# Nanobody mutations against a DUF6624 domain-containing protein

The target is a DUF6624 domain-containing protein from Gammaproteobacteria, possibly a single domain of it.

Target sequence: MHQRNASRLKEIIRAHCWPGISLVGEEASKAAWLVAQHSVSEAGFMAECVHLLEEAVAKDDAEGWHLAFLQDRVRTLAGEPQYYGTQFDVDENGWPTPFPIKDPASVNERRAQLGLDSLEERLGQMTEQERKRRANSQHAS

Starting nanobody (VHH), numbered sequentially along the chain: QVQLQESGGGLVQAGGSLRLSCAVSGISLTEADMYWYRQAPGKQRELVAIIFSDGNTDYADSAKGRFTISRDNTKNTVYLQMDNLKPEDTAVYYCNAERDELNYWGQGTQVTVSS

In silico complex, binder last:
């Protein structure tokens, strides 16, 4: 059952290339991206999906942040510095900190090309989310 | 604080089995995707297996058919059953939790498979 998700996506890609928003709609296109994100057993397939997503994003037929997340996931799974700073570790006190970023001085230019907010804005959002989670855990219900 | 503690590693002969455990606190297993990674000396860290928050699983090619990821939500613990072990499975194995793109890691447990 679970092995069929990647096989199904490969069939769609072979027939139609990336299942972009124009072909399948926003919800189904996001689902295809999630299948690629979760194809942990197939690093080559994930990298192929990155290339296809690059083409779809260039045509305005896929979300830029889908590409950023998938590319960074391919990089971090390989133990390489990420391009866009979408994947986060925690510091010694449990607060969000990005995994290493390639050429970090220019990361916000790369993020902006894909429609992402700045790294600092995203880090602030994640930190606030974690603060809220800690507050809810203190109220435990 | 989310904390992950791996255990169950050790020395085993090729063809043998080990069961790794990852005790999780501070996050429910139904809130996170749980991963096993491994890193051999001089190699990049590689993904081994995932159990998603909904209970679905996936495996790297090197693990398919030999390794099984599972969880016990009442103990808040994730497992990796490793069968038919090979010398190339020798690595430090790490447990990872991902919630909303934030990643939490354990310190790892050494698995050594002798020929």
């Amino acid at each position: 059952m679970h092995q069929r998700n990647a096989s199904r996506l490969k069939e769609i890609i072979r027939a139609h290339c990336w299942p972009g928003i124009s072909l399948v709609g926003e919800e189904a296109s996001k689902a295809a991206w999630l299948v690629a994100q979760h194809s942990v057993s197939e690093a080559g397939f994930m990298a192929e999906c990155v290339h296809l997503l690059e083409e779809a994003v260039a045509k305005d037929d896929a979300e830029g942040w889908h590409l950023a997340f998938l590319q960074d996931r391919v990089r971090t799974l390989a133990g390489e510095p990420q391009y866009y700073g979408t994947q986060f570790d925690v510091d010694e006190n449990g607060w969000p900190t990005p995994f290493p970023i390639k050429d970090p001085a220019s990361v916000n230019e790369r993020r902006a090309q894909l429609g992402l907010d700045s790294l600092e804005e995203r880090l602030g959002q994640m930190t606030e989310q974690e603060r809220k989670r800690r507050a809810n855990s203190q109220h435990a219900s | 604080q989310v904390q992950l503690q791996e255990s169950g590693g050790g020395l085993v002969q090729a063809g043998g089995s080990l069961r790794l455990s990852c005790a999780v606190s501070g996050i429910s297993l139904t809130e996170a995707d749980m991963y096993w990674y491994r890193q051999a000396p001089g190699k990049q860290r590689e993904l081994v297996a995932i159990i998603f928050s909904d209970g679905n699983t996936d495996y790297a090619d090197s693990a398919k058919g030999r390794f099984t990821i599972s969880r016990d939500n009442t103990k808040n613990t994730v497992y990796l059953q490793m069968d038919n072990l090979k010398p190339e499975d020798t690595a430090v194995y790490y447990c990872n939790a991902e919630r909303d793109e934030l990643n939490y890691w354990g310190q790892g447990t050494q698995v050594t498979v002798s020929s």

All structures and binding outcomes here come from computational prediction, and none is measured.

## I50→R/F52→N/T57→N

The I50→R/F52→N/T57→N variant is predicted to be far less able to bind the target than the starting design, which serves as the initial reference. All three positions lie in CDR2. In the reference, I50 rests against target V40 and F52 against target H38, while T57 has no consistent partner.

The variant cannot be placed reliably on the target, so its contacts are unknown. Replacing two hydrophobic side chains with charged or polar ones plausibly spoils the packing on this target loop and the adjoining helix, although no one mutation can be singled out. The mutations are discarded.

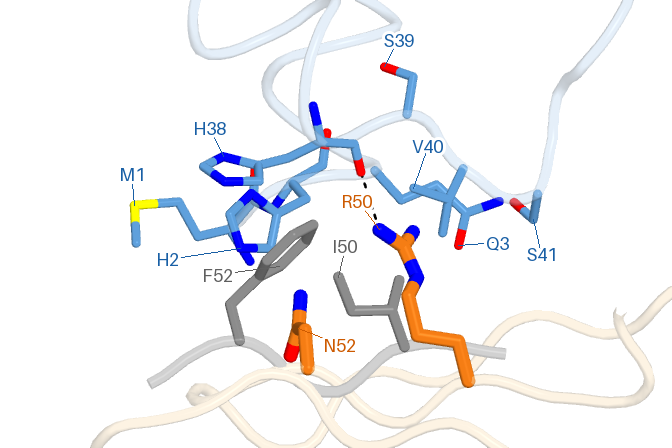
I50→R and F52→N are shown near target H2, H38, V40 and S41, with old side chains in gray, new ones in orange and target residues in blue. These views use one predicted model apiece and draw its polar contacts as dashes; a bond that most other predictions lack is treated as absent in the text.

## D100→R

D100→R likely disfavors complex formation to a large degree. In the reference, D100 of CDR3 forms a salt bridge with R133 on a target helix, and the binder's R99 already sits close to that same arginine.

The model finds no dependable binding mode for the variant. Charge reversal would remove an attraction and add a second binder arginine beside target R133, so electrostatic repulsion is a reasonable inference. D100 stays.

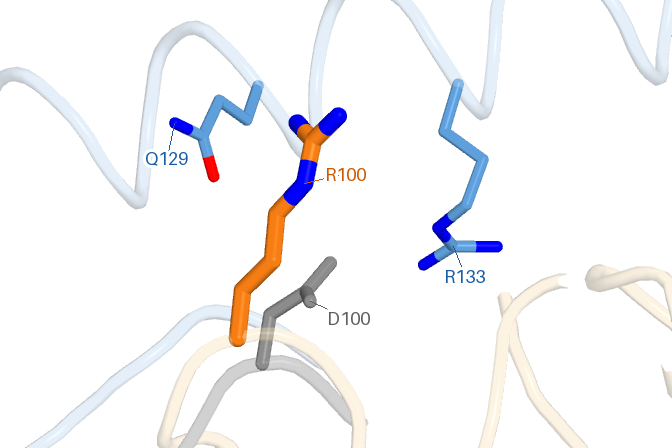
D100→R is shown with target Q129 and R133.

## Y104→K

Predicted binding after Y104→K is weaker. Y104, at the end of CDR3, does two jobs in the reference: it lies against target V90 and hydrogen bonds to target E130.

Lysine could in principle pair with that glutamate, but the variant's position on the target is uncertain and no such pair is established. A flexible, charged chain is probably a poor substitute for a ring that covers a hydrophobic residue while presenting a hydroxyl group. Y104 is retained.

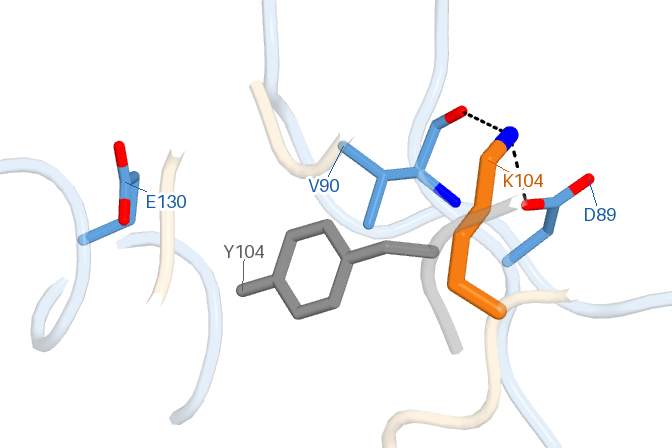
Y104→K is shown with target D89, V90 and E130.

## Y35→R/T57→V/Y59→F

The models suggest that the Y35→R/T57→V/Y59→F variant binds less strongly than the reference. Y35 of CDR1 hydrogen bonds to target R73. The two CDR2 residues are peripheral, with T57 making no regular contact and Y59 only grazing target S41.

No reliable complex emerges. An arginine at position 35 would face the positive charge of target R73, which makes it the likeliest cause, but the two accompanying mutations may also contribute. The reference is unchanged.

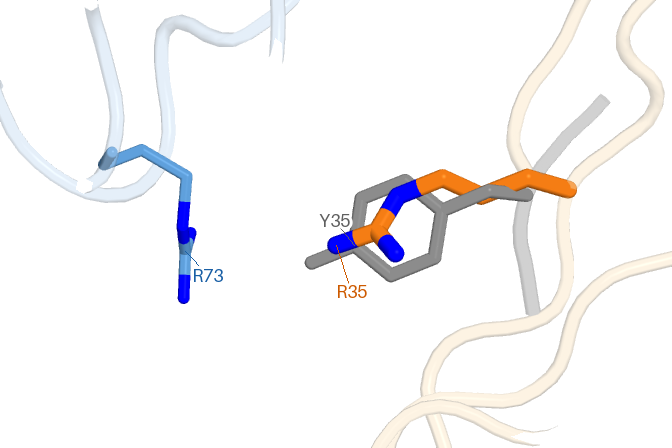
Y35→R is shown with target R73.

## F52→I/R99→E/Y104→Q

The F52→I/R99→E/Y104→Q variant is expected to be less able to bind the target. In the reference, R99 of CDR3 lies against target R133 despite their like charges, so glutamate might seem a better partner there.

However, the variant also gives up the F52 ring at target H38 and the Y104 ring at target V90 and E130. Its binding geometry is unresolved. Any benefit of the charge swap may be outweighed by the loss of these aromatic residues, and the effect of R99→E alone remains unknown. The set is dropped.

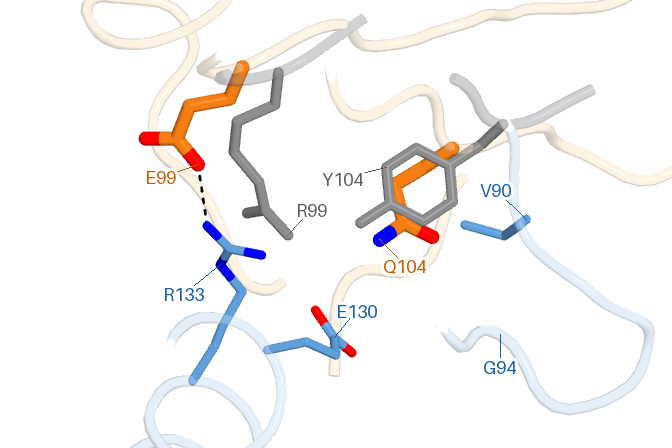
Y104→Q and R99→E are shown with target V90, G94, E130 and R133.

## L102→Q

L102→Q is predicted to disfavor complex formation strongly. L102 of CDR3 nestles among target F88, V90, P96 and M126, a hydrophobic pocket formed by strand residues and a neighboring helix.

The variant does not settle into a trustworthy pose. Glutamine is similar to leucine in size, but its amide would have to shed water in a site offering few side-chain hydrogen-bond partners. The result suggests that the nonpolar character of this residue is important, and leucine is kept.

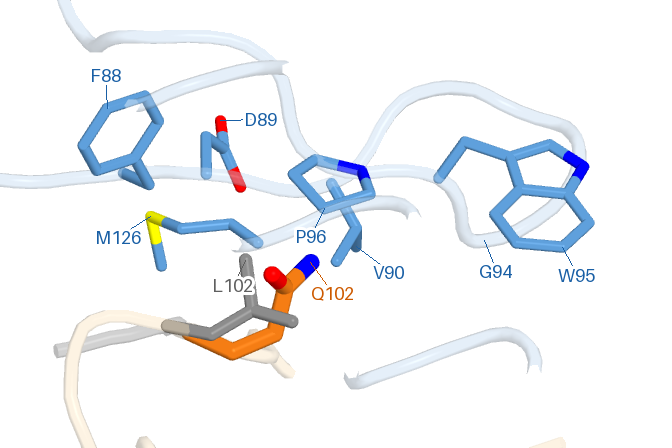
L102→Q is shown with target F88, V90, P96 and M126, with the variant superimposed on the earlier design's pose.

## N56→D

Computed binding after N56→D is stronger. N56 of CDR2 rests against target H2, near the target's N terminus, whereas the new aspartate only brushes that residue.

The contacts therefore do not explain the gain. Aspartate keeps the shape of asparagine and adds a negative charge, which may suit the surroundings of the target's N terminus and histidines, but this is conjecture. The variant becomes the reference.

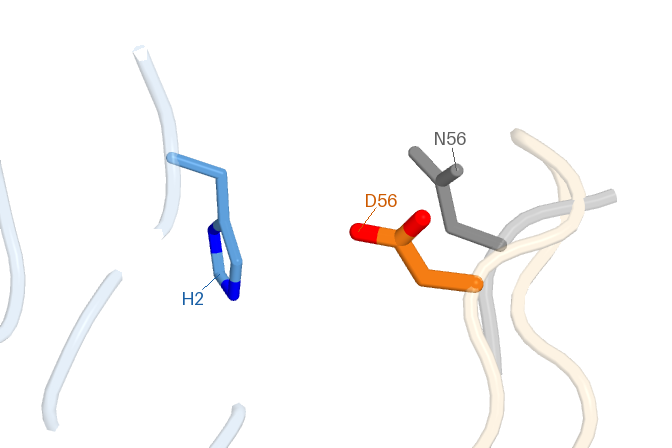
N56→D is shown with target H2.

## E98→G

It seems from the prediction that the E98→G variant binds far less strongly than the reference. E98, early in CDR3, forms a salt bridge with R73 on a target helix.

No well-defined complex is obtained. Glycine removes the whole side chain, taking away a polar partner for target R73 and possibly loosening the CDR3 backbone. This mutation cannot distinguish the loss of charge from the loss of hydrogen bonding or loop rigidity. E98 remains.

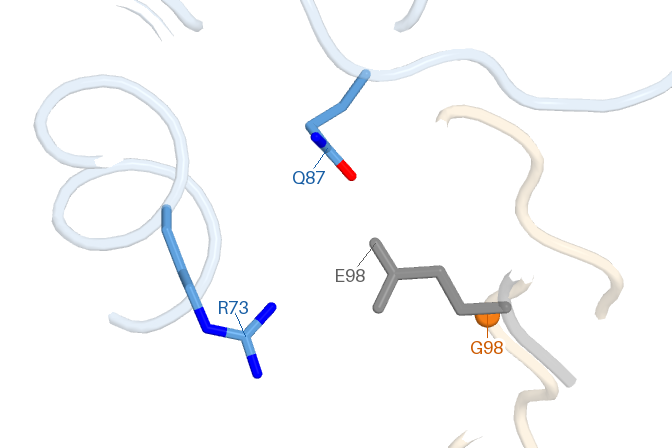
E98→G is shown with target R73 and Q87.

## F52→L/D100→S/Y104→H

The F52→L/D100→S/Y104→H variant is predicted to be much less able to bind the target. In the current reference, F52 sits against target H38, and Y104 meets target V90 and E130. D100 now makes only glancing contact with target R122, M126 and R133, so its salt bridge is not a constant feature of the models.

The variant's placement is unreliable. Smaller side chains at positions 52 and 104 could weaken two separate parts of the interface, while serine removes a negative charge near two target arginines. These effects cannot be separated here, and none of the mutations is kept.

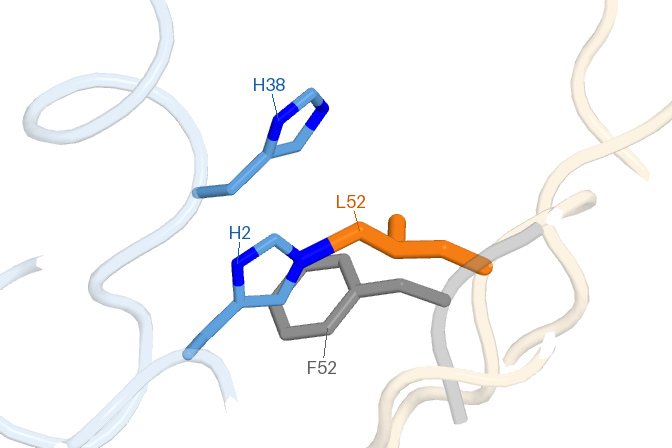
F52→L is shown with target H2 and H38.

## D56→L/Y59→S/L102→N

D56→L/Y59→S/L102→N likely disfavors complex formation substantially. D56 and Y59 only skim target H2 and S41, respectively, while L102 occupies the pocket lined by target F88, V90, P96 and M126.

The prediction yields no credible arrangement for this variant. Asparagine puts an amide into the hydrophobic pocket, much as glutamine did, and may be enough to account for the result. The design also loses the favorable aspartate at position 56, so the cost may be shared. The reference stands.

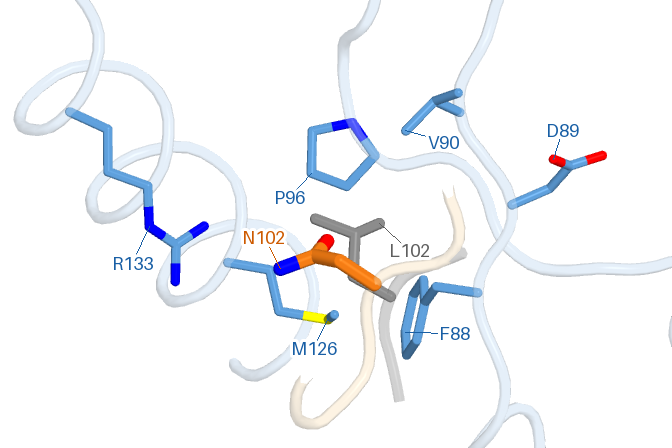
L102→N is shown with target F88, V90, P96 and M126, with the variant overlaid on the earlier design's pose.

## F52→L

Modelled binding after F52→L alone is weaker. Phenylalanine lies against target H38, but leucine contacts target H2 instead.

Hydrophobicity alone thus appears insufficient at this CDR2 position, and the flat ring probably fits the H38 imidazole better. This agrees with the earlier designs carrying asparagine, isoleucine or leucine here, although those included other mutations. F52 is preserved.

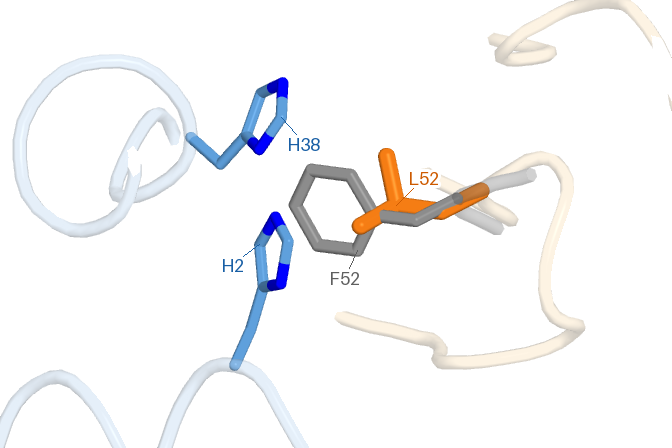
F52→L is shown with target H2 and H38.

## Y35→I/E98→Q/R99→F

The Y35→I/E98→Q/R99→F variant appears in the models to bind about as strongly as the reference. I35 loses the tyrosine's hydrogen bond to target R73 and finds no steady replacement. Q98 exchanges the salt bridge for hydrogen bonds to target R73 and Q87. The phenylalanine at binder position 99 removes the like-charge pairing with target R133 but scarcely contacts it.

Elsewhere, binder D58 gains contact with target S41, L102 loses its packing with target F88 and V90, and Y104 loses its hydrogen bond to target E130. Gains and losses may cancel. Set beside E98→G, the result suggests that a neutral polar side chain can serve at position 98, at least in this combination. The variant is not adopted.

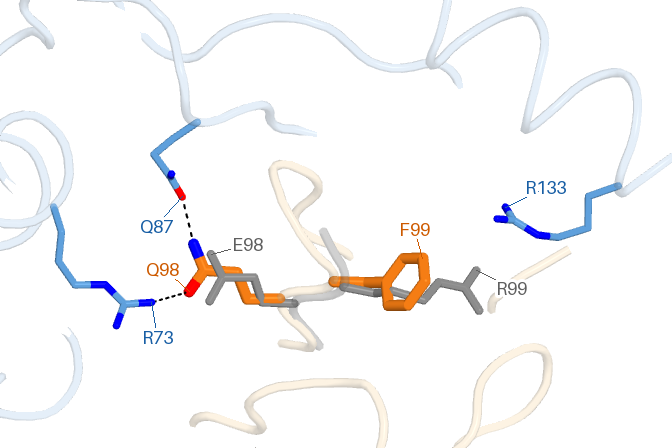
E98→Q and R99→F are shown with target R73, Q87 and R133.

## Y35→W

The Y35→W variant is predicted to be far better able to bind the target. Tyrosine offers a hydrogen bond to target R73, whereas tryptophan lies against target V40 and L77. New packing also appears between binder D56 and target M1, and between binder Y104 and target E130.

The broad indole probably covers a hydrophobic patch that tyrosine leaves poorly filled and that the smaller isoleucine does not reach. That coverage appears to be worth more than the lost hydrogen bond. This variant, carrying D56 and W35, becomes the reference.

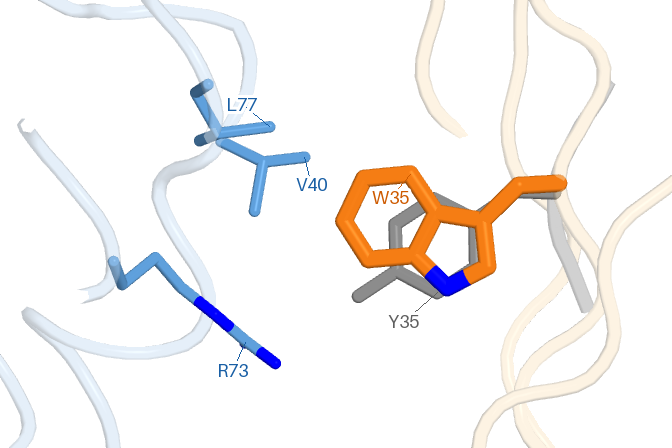
Y35→W is shown with target V40, R73 and L77.

## T57→I/E101→G/N103→H

T57→I/E101→G/N103→H likely favors complex formation. I57 lightly touches target H2, where threonine had no steady contact. In CDR3, G101 gives up the glutamate's packing on target F69 but keeps the backbone hydrogen bond to target F88. H103 retains its own backbone pairing with F88 and its contact with target F99, and it trades a side-chain hydrogen bond to the F88 backbone for one to target Q87.

The surrounding interface shifts too. Binder D33 gains a salt bridge with target R73, W35 now rests on R73, and D56 hydrogen bonds to target H38. Contacts are lost between binder I50 and target V40, binder F52 and target H2, and binder D100 and target R133, the last a salt bridge. Glycine may let CDR3 seat differently along the target strand, but the gain belongs to the three mutations together. All are carried into the new reference.

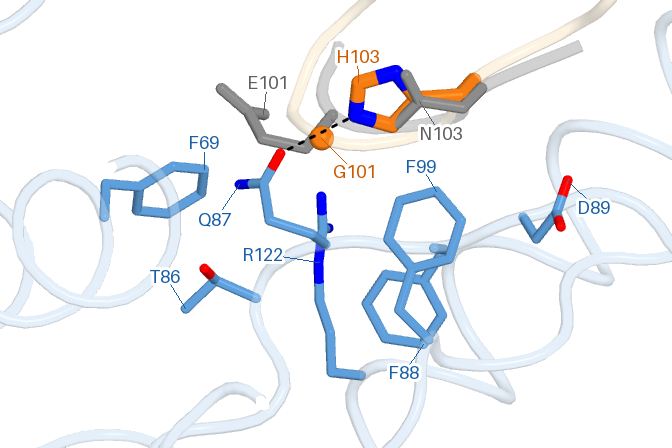
N103→H and E101→G are shown with target F69, Q87, F88, F99 and R122.

## F52→N/R99→Q/G101→L

Predicted binding after F52→N/R99→Q/G101→L is much weaker. In the reference, F52 contacts target H38, R99 lies beside target R133, and G101 pairs with target F88 through its backbone.

The variant has no dependable pose. Loss of the F52 ring is a plausible contributor, given the result for F52→L alone. Leucine might also disturb the loop at position 101, although glutamate was accommodated there in earlier references. Any relief of repulsion by Q99 is not enough to compensate, and the mutations are rejected.

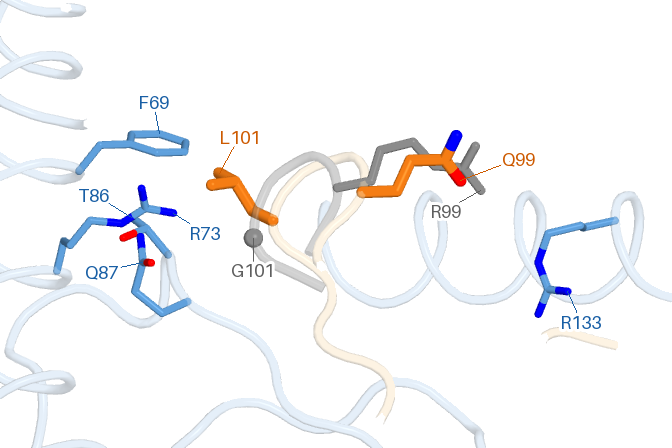
G101→L and R99→Q are shown with target F69, R73, T86, Q87 and R133.

## W35→Y/I57→T/G101→Q

The models indicate that the W35→Y/I57→T/G101→Q variant binds far less strongly than the reference. Y35 regains its hydrogen bond to target R73 but loses the tryptophan's packing on target V40, R73 and L77. T57 no longer reaches target H2. Q101 keeps the backbone bond to target F88 and adds contact with target F69 and Q87.

Binder I50 and F52 recover their contacts with target V40 and H2, respectively, and binder D58 hydrogen bonds to target Q3 instead of the V40 backbone. The D33 salt bridge to target R73 and the D56 hydrogen bond to target H38 disappear. Since Y35→W alone gave a large gain, its reversal probably explains much of the decline, leaving the role of Q101 uncertain. The reference is retained.

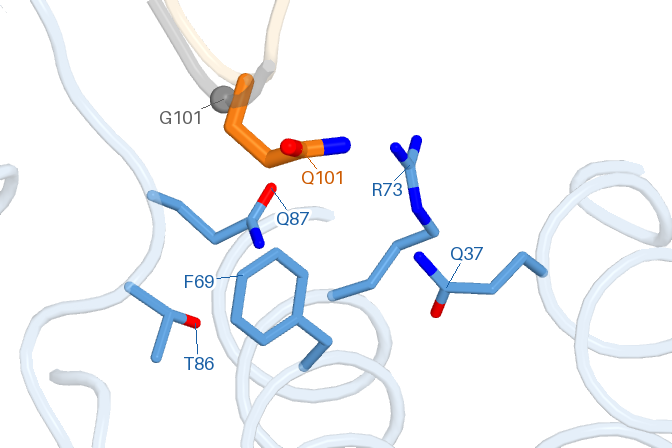
G101→Q is shown with target Q37, F69, R73, T86 and Q87.

## L102→Y

The L102→Y variant is expected to be less able to bind the target. Tyrosine keeps the leucine's contacts with target F88, V90, P96 and M126. It loses contact with target E130, but reaches target D89 and hydrogen bonds to the backbone of target G94.

These contacts do not by themselves explain the decline. The larger, rigid ring may fit the pocket less comfortably, or its hydroxyl may be costly to bury. Together with the glutamine and asparagine variants, this points to a preference for a medium-sized nonpolar side chain. L102 is kept.

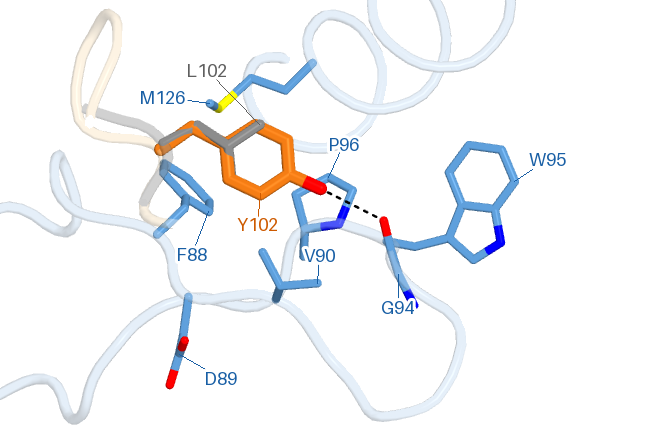
L102→Y is shown with target F88, D89, V90, G94, P96 and M126.

## Final design and target preferences

The best design overall carries Y35→W/N56→D/T57→I/E101→G/N103→H. It is predicted to bind far better than the starting nanobody, and its interface is modelled with confidence.

Final sequence: QVQLQESGGGLVQAGGSLRLSCAVSGISLTEADMWWYRQAPGKQRELVAIIFSDGDIDYADSAKGRFTISRDNTKNTVYLQMDNLKPEDTAVYYCNAERDGLHYWGQGTQVTVSS

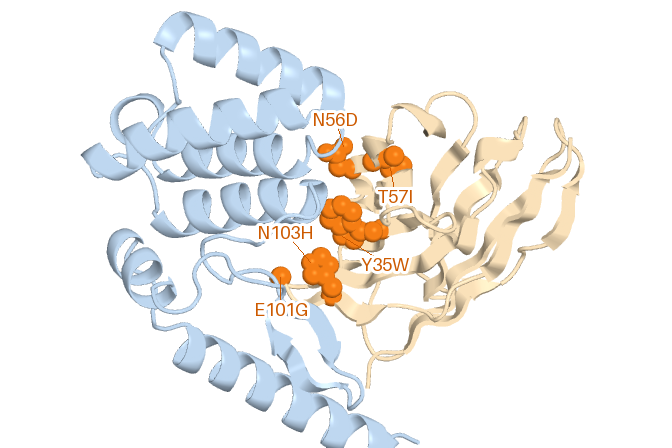
The whole final complex is shown with the target in pale blue, the binder in pale orange and the side chains that differ from the start as orange spheres.

The predictions favor a CDR3 that pairs its backbone with target F88 at binder positions 101 and 103 and places leucine at 102 in the pocket formed by target F88, V90, P96 and M126. Tyrosine is preferred at 104, where it spans target V90 and E130. Glycine at 101 and histidine at 103 are supported only as a group with isoleucine at 57.

In CDR1 and CDR2, the predictions favor tryptophan at 35 over target V40, R73 and L77, phenylalanine at 52 against target H38, and aspartate at 56 near target H2 and H38. Target R73 is best met by acidic or hydrogen-bonding side chains, supplied in the final design by D33 and E98.

The models argue against polar or bulkier replacements for binder L102, removal of the aromatic rings at 52 and 104, and glycine at 98. They also disfavor arginine at 100, beside target R133, and probably at 35, facing target R73.